User: The target is a DUF4440 domain-containing protein from Betaproteobacteria.

Target sequence: MPMNLDPDLTAAVRHLIDSGCHYRMEALAACYAPDLRIVMVSENGETLTFDYAQNLAFFQSLKDAGAAPLNTAVIFNHAEAHEGIGYVSATRRMDLGQGEKRIVFTLMLRHDGARWQVFREHAVITGAASLLSKGNP

Starting minibinder sequence: SREERLRQLKEFIQFFTDVFEQIVRRAIRNAVDEIVEGGLGRERAREVLEDLGRKAARIIRRLVRNIEKMVMDFL

Modelled complex:
Amino acid sequence: MPMNLDPDLTAAVRHLIDSGCHYRMEALAACYAPDLRIVMVSENGETLTFDYAQNLAFFQSLKDAGAAPLNTAVIFNHAEAHEGIGYVSATRRMDLGQGEKRIVFTLMLRHDGARWQVFREHAVITGAASLLSKGNP
Amino acid sequence: SREERLRQLKEFIQFFTDVFEQIVRRAIRNAVDEIVEGGLGRERAREVLEDLGRKAARIIRRLVRNIEKMVMDFL
Repeated sequence: MPMNLDPDLTAAVRHLIDSGCHYRMEALAACYAPDLRIVMVSENGETLTFDYAQNLAFFQSLKDAGAAPLNTAVIFNHAEAHEGIGYVSATRRMDLGQGEKRIVFTLMLRHDGARWQVFREHAVITGAASLLSKGNP
Repeated sequence: SREERLRQLKEFIQFFTDVFEQIVRRAIRNAVDEIVEGGLGRERAREVLEDLGRKAARIIRRLVRNIEKMVMDFL
């Protein structure tokens, strides 16, 4: 690979993804900092903001409704750590009600001495995922 | 402002509604596939459809409870 992906950051984000996709709520809660802010940008440019409680409540409600596990596939575009701050860009494919979409996530993480926790997330829905676009995430 | 809070409430409700709709759609597809691809007889098919009805009702009740909480928090 021509770029270096920080292995501790990618492992932390994979753990977050696996925990959320399988609704392991205690593990998921530990992956986020209490001052979490998530901004989700839909295809039409509208935004929706989640805090820590709202994000966990969303996953809890999916678990309670018996939702199937979400898609865990992830492509890391960037993963860099500097002085306890992590910066990760990842591309995922998820169906959040409008069919499967390609979503680019920017995550900012903070290391508290024991673990990496996400405190900022920016998720941009870039378009419909196509069965014929597997080679181009 | 109250106007911005109302916009966020409507967007949250729409987001939850869209996601829960997909959960119901998947449950329906799975039940129909089980009956058709499984070659089930009438009695077994009826049982699958009755279970689907109970599952859909649970999903919708959970959605409504989420909406209720969002509305009450707004008020």

All structures and binding outcomes here are computed predictions, not experimental measurements.

What does Q8I, in the binder's first helix, do?

Expert: Predicted binding is reduced. Neither the starting design nor this variant is placed reliably on the target, so contacts cannot explain the difference. The starting design remains the parent sequence, the best so far, on which each change is made.

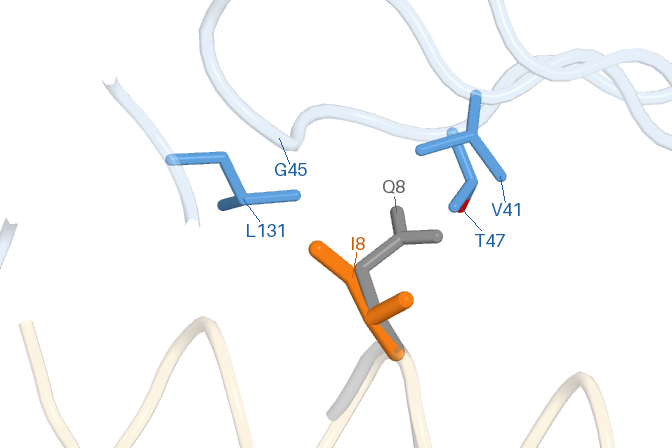
Q8I near target Val41, Gly45, Thr47 and Leu131, with the old binder laid onto the new pose, the old side chain gray, the new one orange and target residues blue. Only one of the repeated predictions is pictured each time, with dashes for its possible hydrogen bonds; the text goes by what most predictions agree on, which may be fewer bonds.

User: What about E11L, one turn along that helix?

Expert: Computed binding goes up sharply, and this variant becomes the parent sequence. The binder now takes a well-defined position, with Leu11 resting against target Glu46. A glutamate there would put two negative charges close together, so the gain could come from removing repulsion, adding leucine's packing, or both.

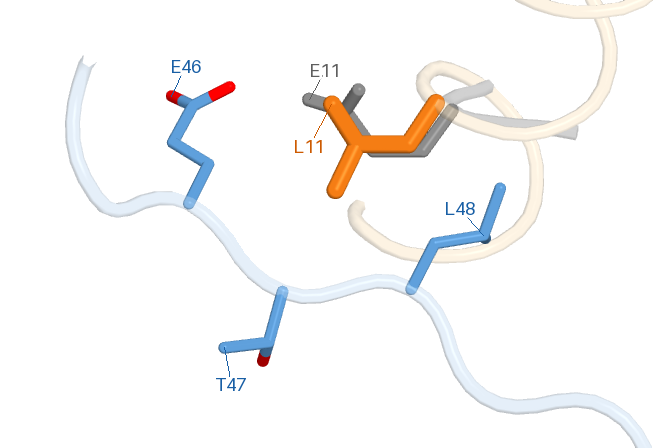
E11L with target Glu46, Thr47 and Leu48.

User: How does F20R fare?

Expert: It is predicted to be very damaging. Binder Phe20, in the first helix, lies against target Ser61 and Ala65, and with arginine the binder has no dependable placement. These small helical residues probably offer a surface that suits a flat, nonpolar ring better than a flexible, charged chain. Phe20 stays.

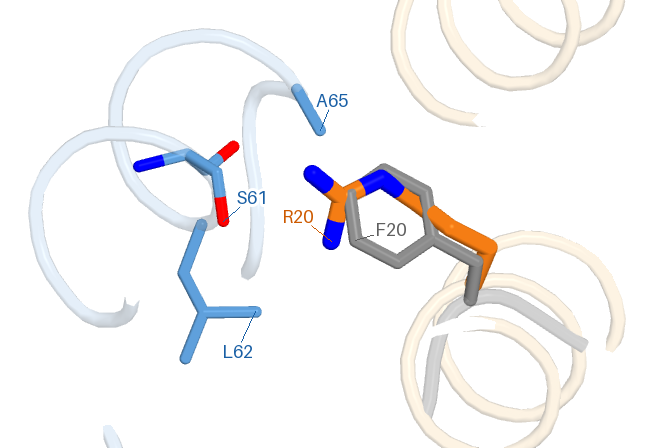
F20R laid onto the earlier design's pose, with target Ser61, Leu62 and Ala65.

User: And F16Y, which adds a hydroxyl to a first-helix ring?

Expert: Predicted affinity increases, and the change is kept. Binder Tyr16 packs against target Phe58 as the phenylalanine did, and also hydrogen-bonds to that residue's backbone. Adding a bond while preserving the ring contact plausibly explains the gain, even though binder Gln22 loses its hydrogen bond to target Asp95.

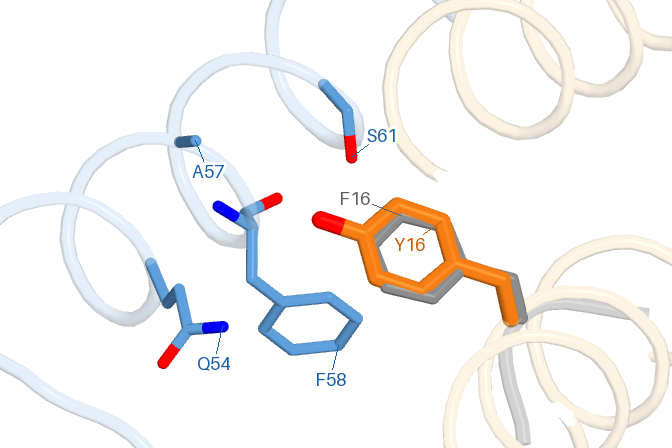
F16Y with target Gln54, Ala57, Phe58 and Ser61.

User: What happens with L11A?

Expert: Predicted binding is essentially unchanged, so the parent sequence keeps Leu11. Alanine gives up the contact with target Glu46 and only grazes Leu48. Elsewhere, binder Gln8 stops packing against target Leu48, while binder Gln22 regains its bond to Asp95. Leucine's bulk seems dispensable, which suggests that E11L helps mainly by removing the glutamate.

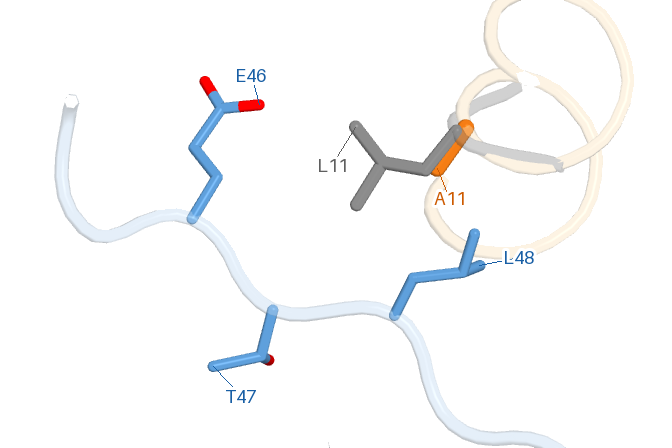
L11A with target Glu46, Thr47 and Leu48.

User: What does F12D do at the neighboring position?

Expert: This variant is far less likely to bind, by the model, and is set aside. Binder Phe12 covers target Leu48, Thr49, Phe50 and Gln54, whereas the aspartate variant finds no reliable position. A short, negative side chain probably covers little of this partly nonpolar patch and is costly to pull out of water.

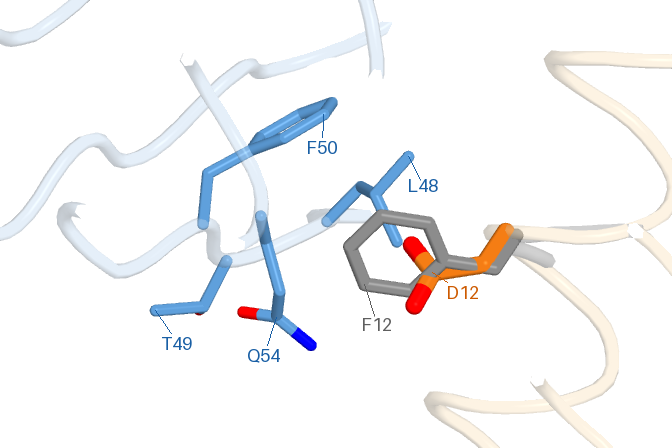
F12D laid onto the earlier design's pose, with target Leu48, Thr49, Phe50 and Gln54.

User: How about a positive charge, with L11R?

Expert: It is predicted to be tolerated, without a clear gain, and Leu11 stays. Binder Arg11 still lies against target Glu46, now forming a salt bridge with it and a hydrogen bond to the backbone of Thr47. Binder Gln22 also recovers its bond to target Asp95. Since leucine, alanine and arginine fare alike, avoiding a negative charge here appears to matter more than making contacts.

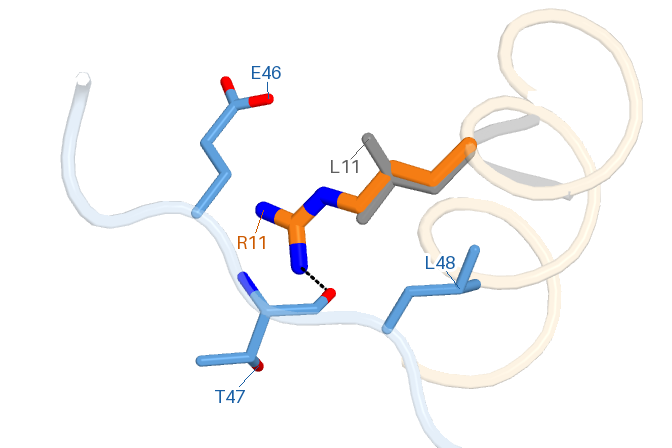
L11R with target Glu46, Thr47 and Leu48.

User: What follows from F15V, also in the first helix?

Expert: Computed binding goes down steeply. Binder Phe15 sits in a hydrophobic cluster of target Met40, Leu48, Phe50, Phe58 and Leu96, and with valine the binder's placement becomes uncertain. Valine is nonpolar too, but probably too short to fill this space, and its branched shape is less favorable in a helix. Phe15 is retained.

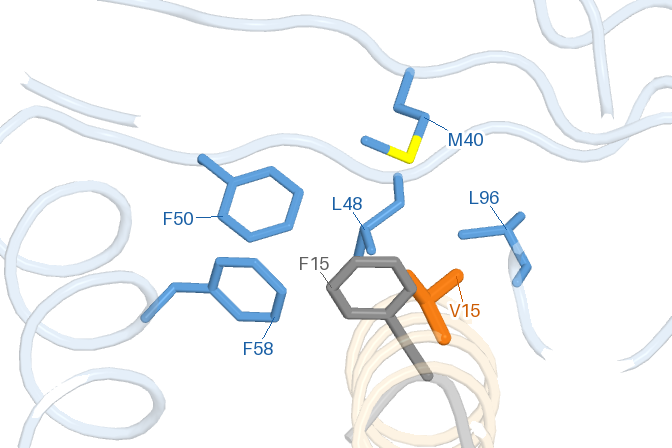
F15V with target Met40, Leu48, Phe50, Phe58 and Leu96.

User: And F12R?

Expert: Predicted binding is improved, making this the new parent sequence. Binder Arg12 keeps the contact with target Leu48 and trades the ring's other packing for a hydrogen bond to the backbone of Thr49. Binder Phe20 also reaches target Leu62, and binder Gln22 bonds to Asp95 again. Unlike aspartate, arginine has a long stem for packing and a tip that donates hydrogen bonds, which may be why it suits this target strand.

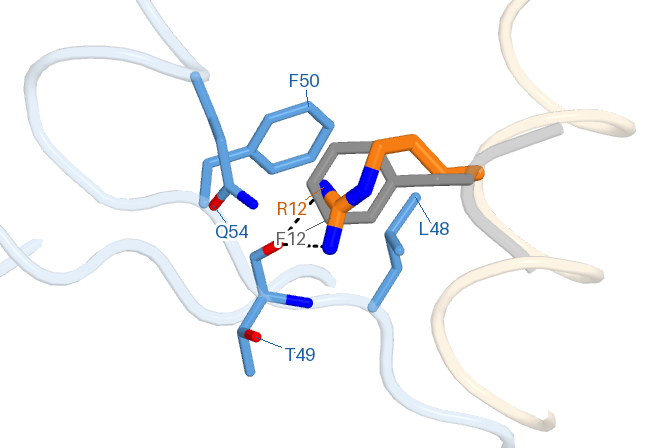
F12R with target Leu48, Thr49, Phe50 and Gln54.

User: What does R25M do, farther along the first helix?

Expert: Computed binding stays about level, and Arg25 remains. Neither arginine nor methionine touches the target consistently from here, which fits the lack of effect. Binder Phe20 loses its contact with target Leu62, apparently at little cost.

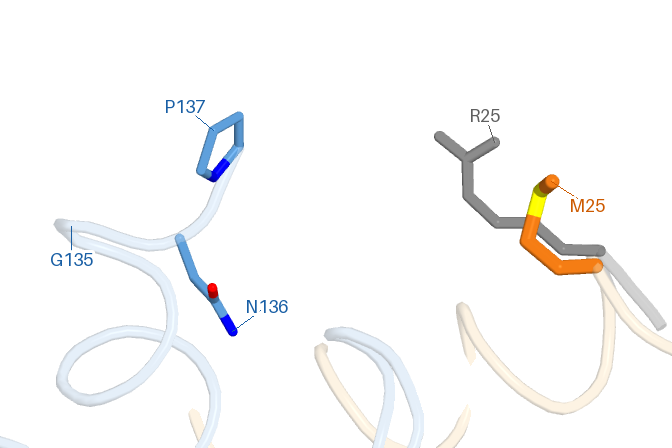
R25M with target Gly135, Asn136 and Pro137.

User: How does R12Q compare with the parent sequence?

Expert: Predicted affinity decreases, so Arg12 stays. Glutamine preserves both the packing against target Leu48 and the bond to the Thr49 backbone, and adds contact with Phe50, so its own contacts do not explain the decline. Binder Gln8 does lose its packing against target Leu48. That loss, or the missing positive charge, may contribute.

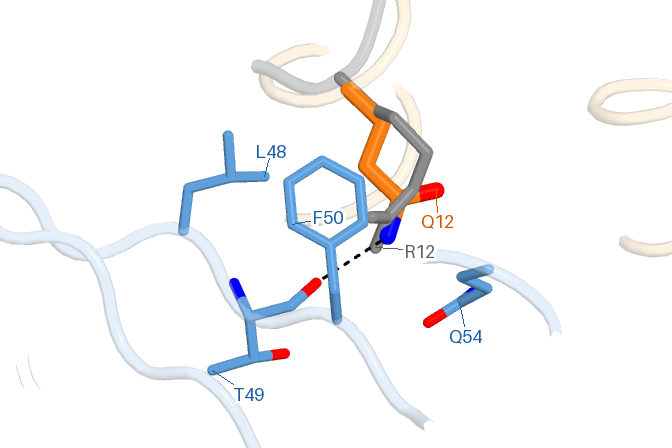
R12Q with target Leu48, Thr49, Phe50 and Gln54.

User: What about a larger ring, with Y16W?

Expert: Predicted binding is greatly reduced. Tryptophan still meets target Phe58 and also reaches Ser61, which gains a hydrogen bond from binder Asn66. However, tyrosine's bond to the Phe58 backbone is gone. Phenylalanine also lacks that bond and trails tyrosine, so the hydroxyl seems valuable, and tryptophan's bulk may be a further burden. The parent sequence keeps Tyr16.

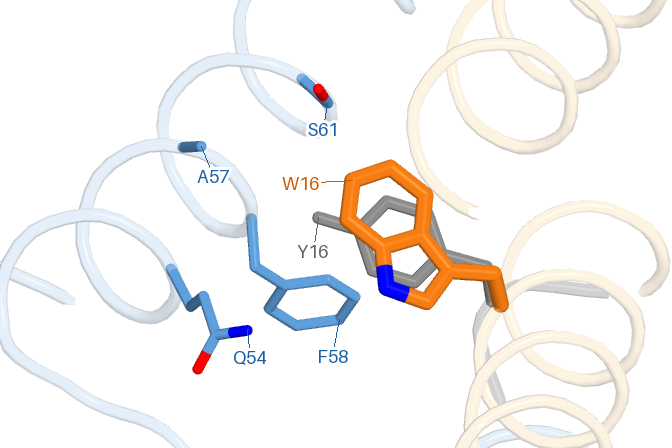
Y16W with target Gln54, Ala57, Phe58 and Ser61.

User: What is the outcome of F15R?

Expert: The model makes this variant much less likely to bind, and it is dropped. The binder shifts to a different pose, with Arg15 outside the hydrophobic cluster that holds Phe15. It lies instead against target Glu46 and Thr47, forming a salt bridge to the first and a hydrogen bond to the backbone of the second. These polar contacts apparently cannot replace a buried aromatic ring.

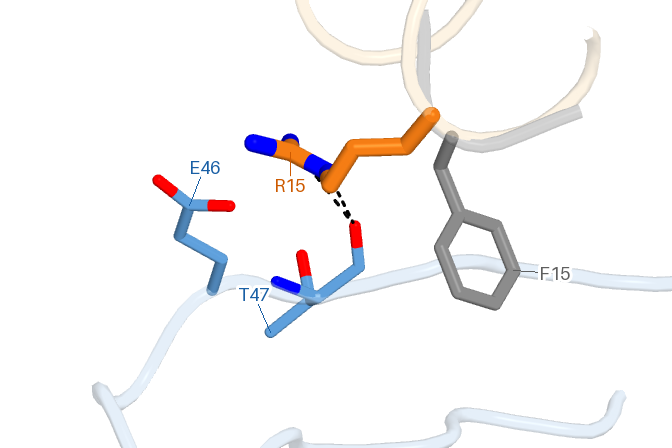
F15R with target Glu46 and Thr47, the old binder laid onto the new pose.

User: And Q8G?

Expert: Predicted affinity decreases sharply, and Gln8 stays. In the parent sequence, this glutamine hydrogen-bonds to the backbones of target Thr47 and Thr49 and to the Thr49 side chain, while lying against Leu48. With glycine, no trustworthy pose emerges. The amide probably fastens the helix to the target strand, a job that neither glycine nor isoleucine can do, and glycine may also loosen the helix.

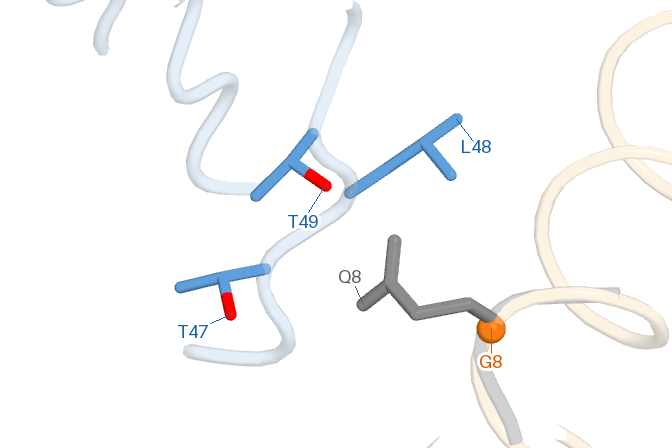
Q8G laid onto the earlier design's pose, with target Thr47, Leu48 and Thr49.

User: In the binder's second helix, what does N66H do?

Expert: Computed binding goes down, so Asn66 is retained. Histidine packs against target Ser61, which asparagine only brushes, and binder Arg62 gains a hydrogen bond to the backbone of target Asp64. Binder Phe20 loses contact with target Leu62, but that also happens in R25M without a penalty. The contacts leave this result unexplained.

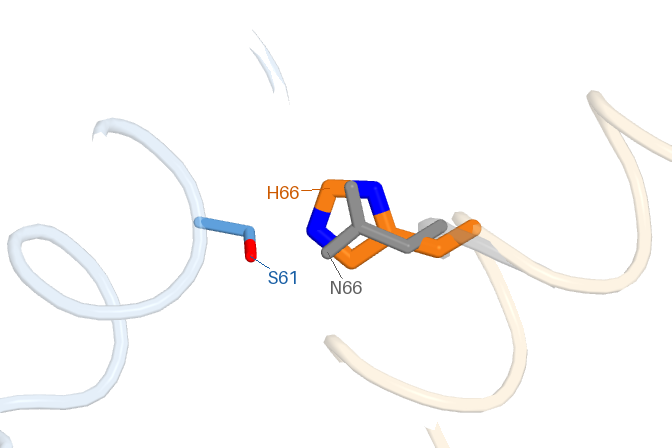
N66H with target Ser61.

User: How about R58K, in the same helix?

Expert: Predicted binding is about the same, and the parent sequence keeps Arg58. The arginine skims target Asp64, Ala65 and Gly66, while lysine skims only Asp64. Exchanging one long, positive side chain for another at so light a contact probably alters little.

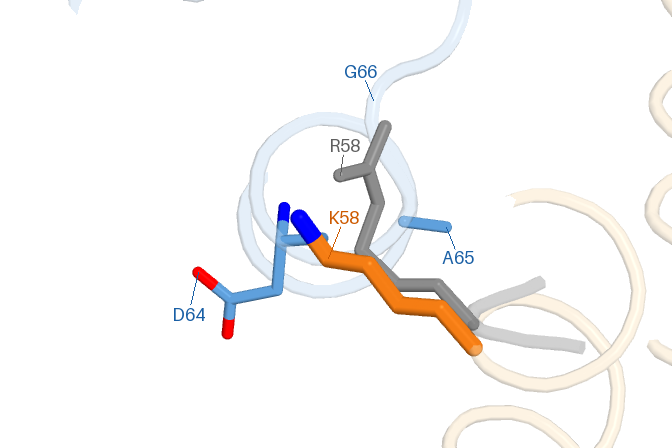
R58K with target Asp64, Ala65 and Gly66.

User: Back in the first helix, what happens with Q22G?

Expert: The change is predicted to be advantageous and is carried forward. Binder Gln22 packs against target Asp95 and hydrogen-bonds to it, whereas glycine just grazes Gly97. Binder Asp18 now packs against target Gln98, bonding to it through its own backbone instead of its side chain. Binder Arg62 gains a bond to the target Asp64 backbone, and binder Phe20 loses contact with Leu62. Removing the side chain may let the helix settle better against the target loop around Gly97.

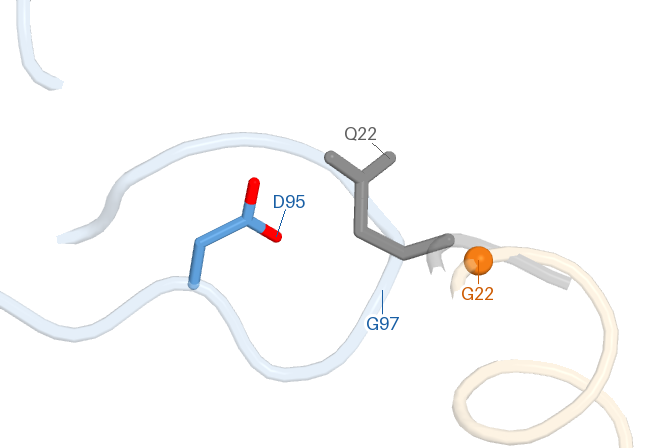
Q22G with target Asp95 and Gly97.

User: What does R62V do in the second helix?

Expert: Computed binding goes up, and the change joins the parent sequence. Valine keeps arginine's packing against target Asp64 and Ala65 and extends it to Ser61. Arginine's hydrogen bond to the Asp64 backbone is lost, but binder Arg58 now supplies one. A compact, nonpolar side chain seems to fit this face of the target helix while a neighbor takes over the polar role.

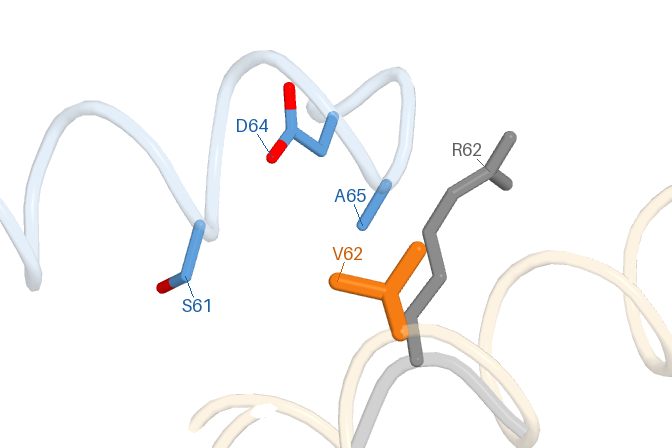
R62V with target Ser61, Asp64 and Ala65.

User: Which design is best overall?

Expert: The one combining E11L, F12R, F16Y, Q22G and R62V. Its predicted binding is greatly improved over the start, and its interface is modelled with confidence.

Final sequence: SREERLRQLKLRIQFYTDVFEGIVRRAIRNAVDEIVEGGLGRERAREVLEDLGRKAARIIRVLVRNIEKMVMDFL

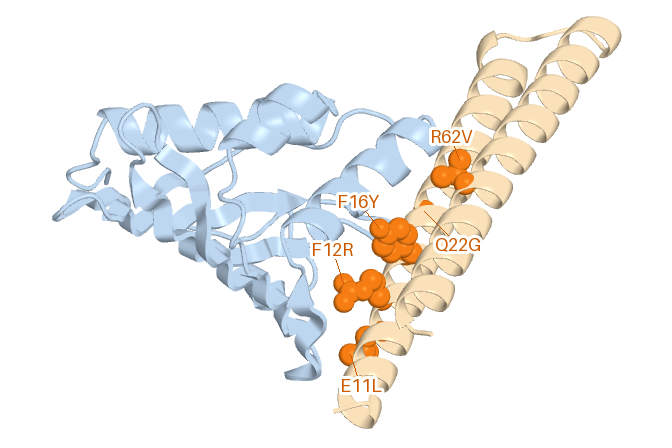
The whole final complex, with the target pale blue, the binder pale orange and the side chains that differ from the start as orange spheres.

User: What does this target want from a binder?

Expert: The predictions favor an aromatic core on the binder's first helix. Phe15 fills the target's hydrophobic cluster around Phe50 and Phe58, Tyr16 both packs against Phe58 and bonds to its backbone, and Phe20 covers Ser61 and Ala65. Beside that core, they favor side chains that hydrogen-bond to the target strand from Thr47 to Thr49, namely glutamine at binder position 8 and arginine at 12.

Smaller residues are favored at binder position 22, where glycine faces a target loop, and at 62, where valine meets the target helix. Binder Val19, Ile23 and Arg26 add packing, and Arg65 forms a salt bridge with target Asp64, though no variant tests them.

The predictions argue against acidic residues at binder positions 11 and 12, shrinking the ring at 15, arginine at 15 or 20, tryptophan at 16, histidine at 66 and losing the amide at 8. Positions 25 and 58 tolerate the changes tried, as does 11 once its negative charge is gone. An added contact does not by itself improve predicted binding, so each is best weighed against what the rest of the interface loses.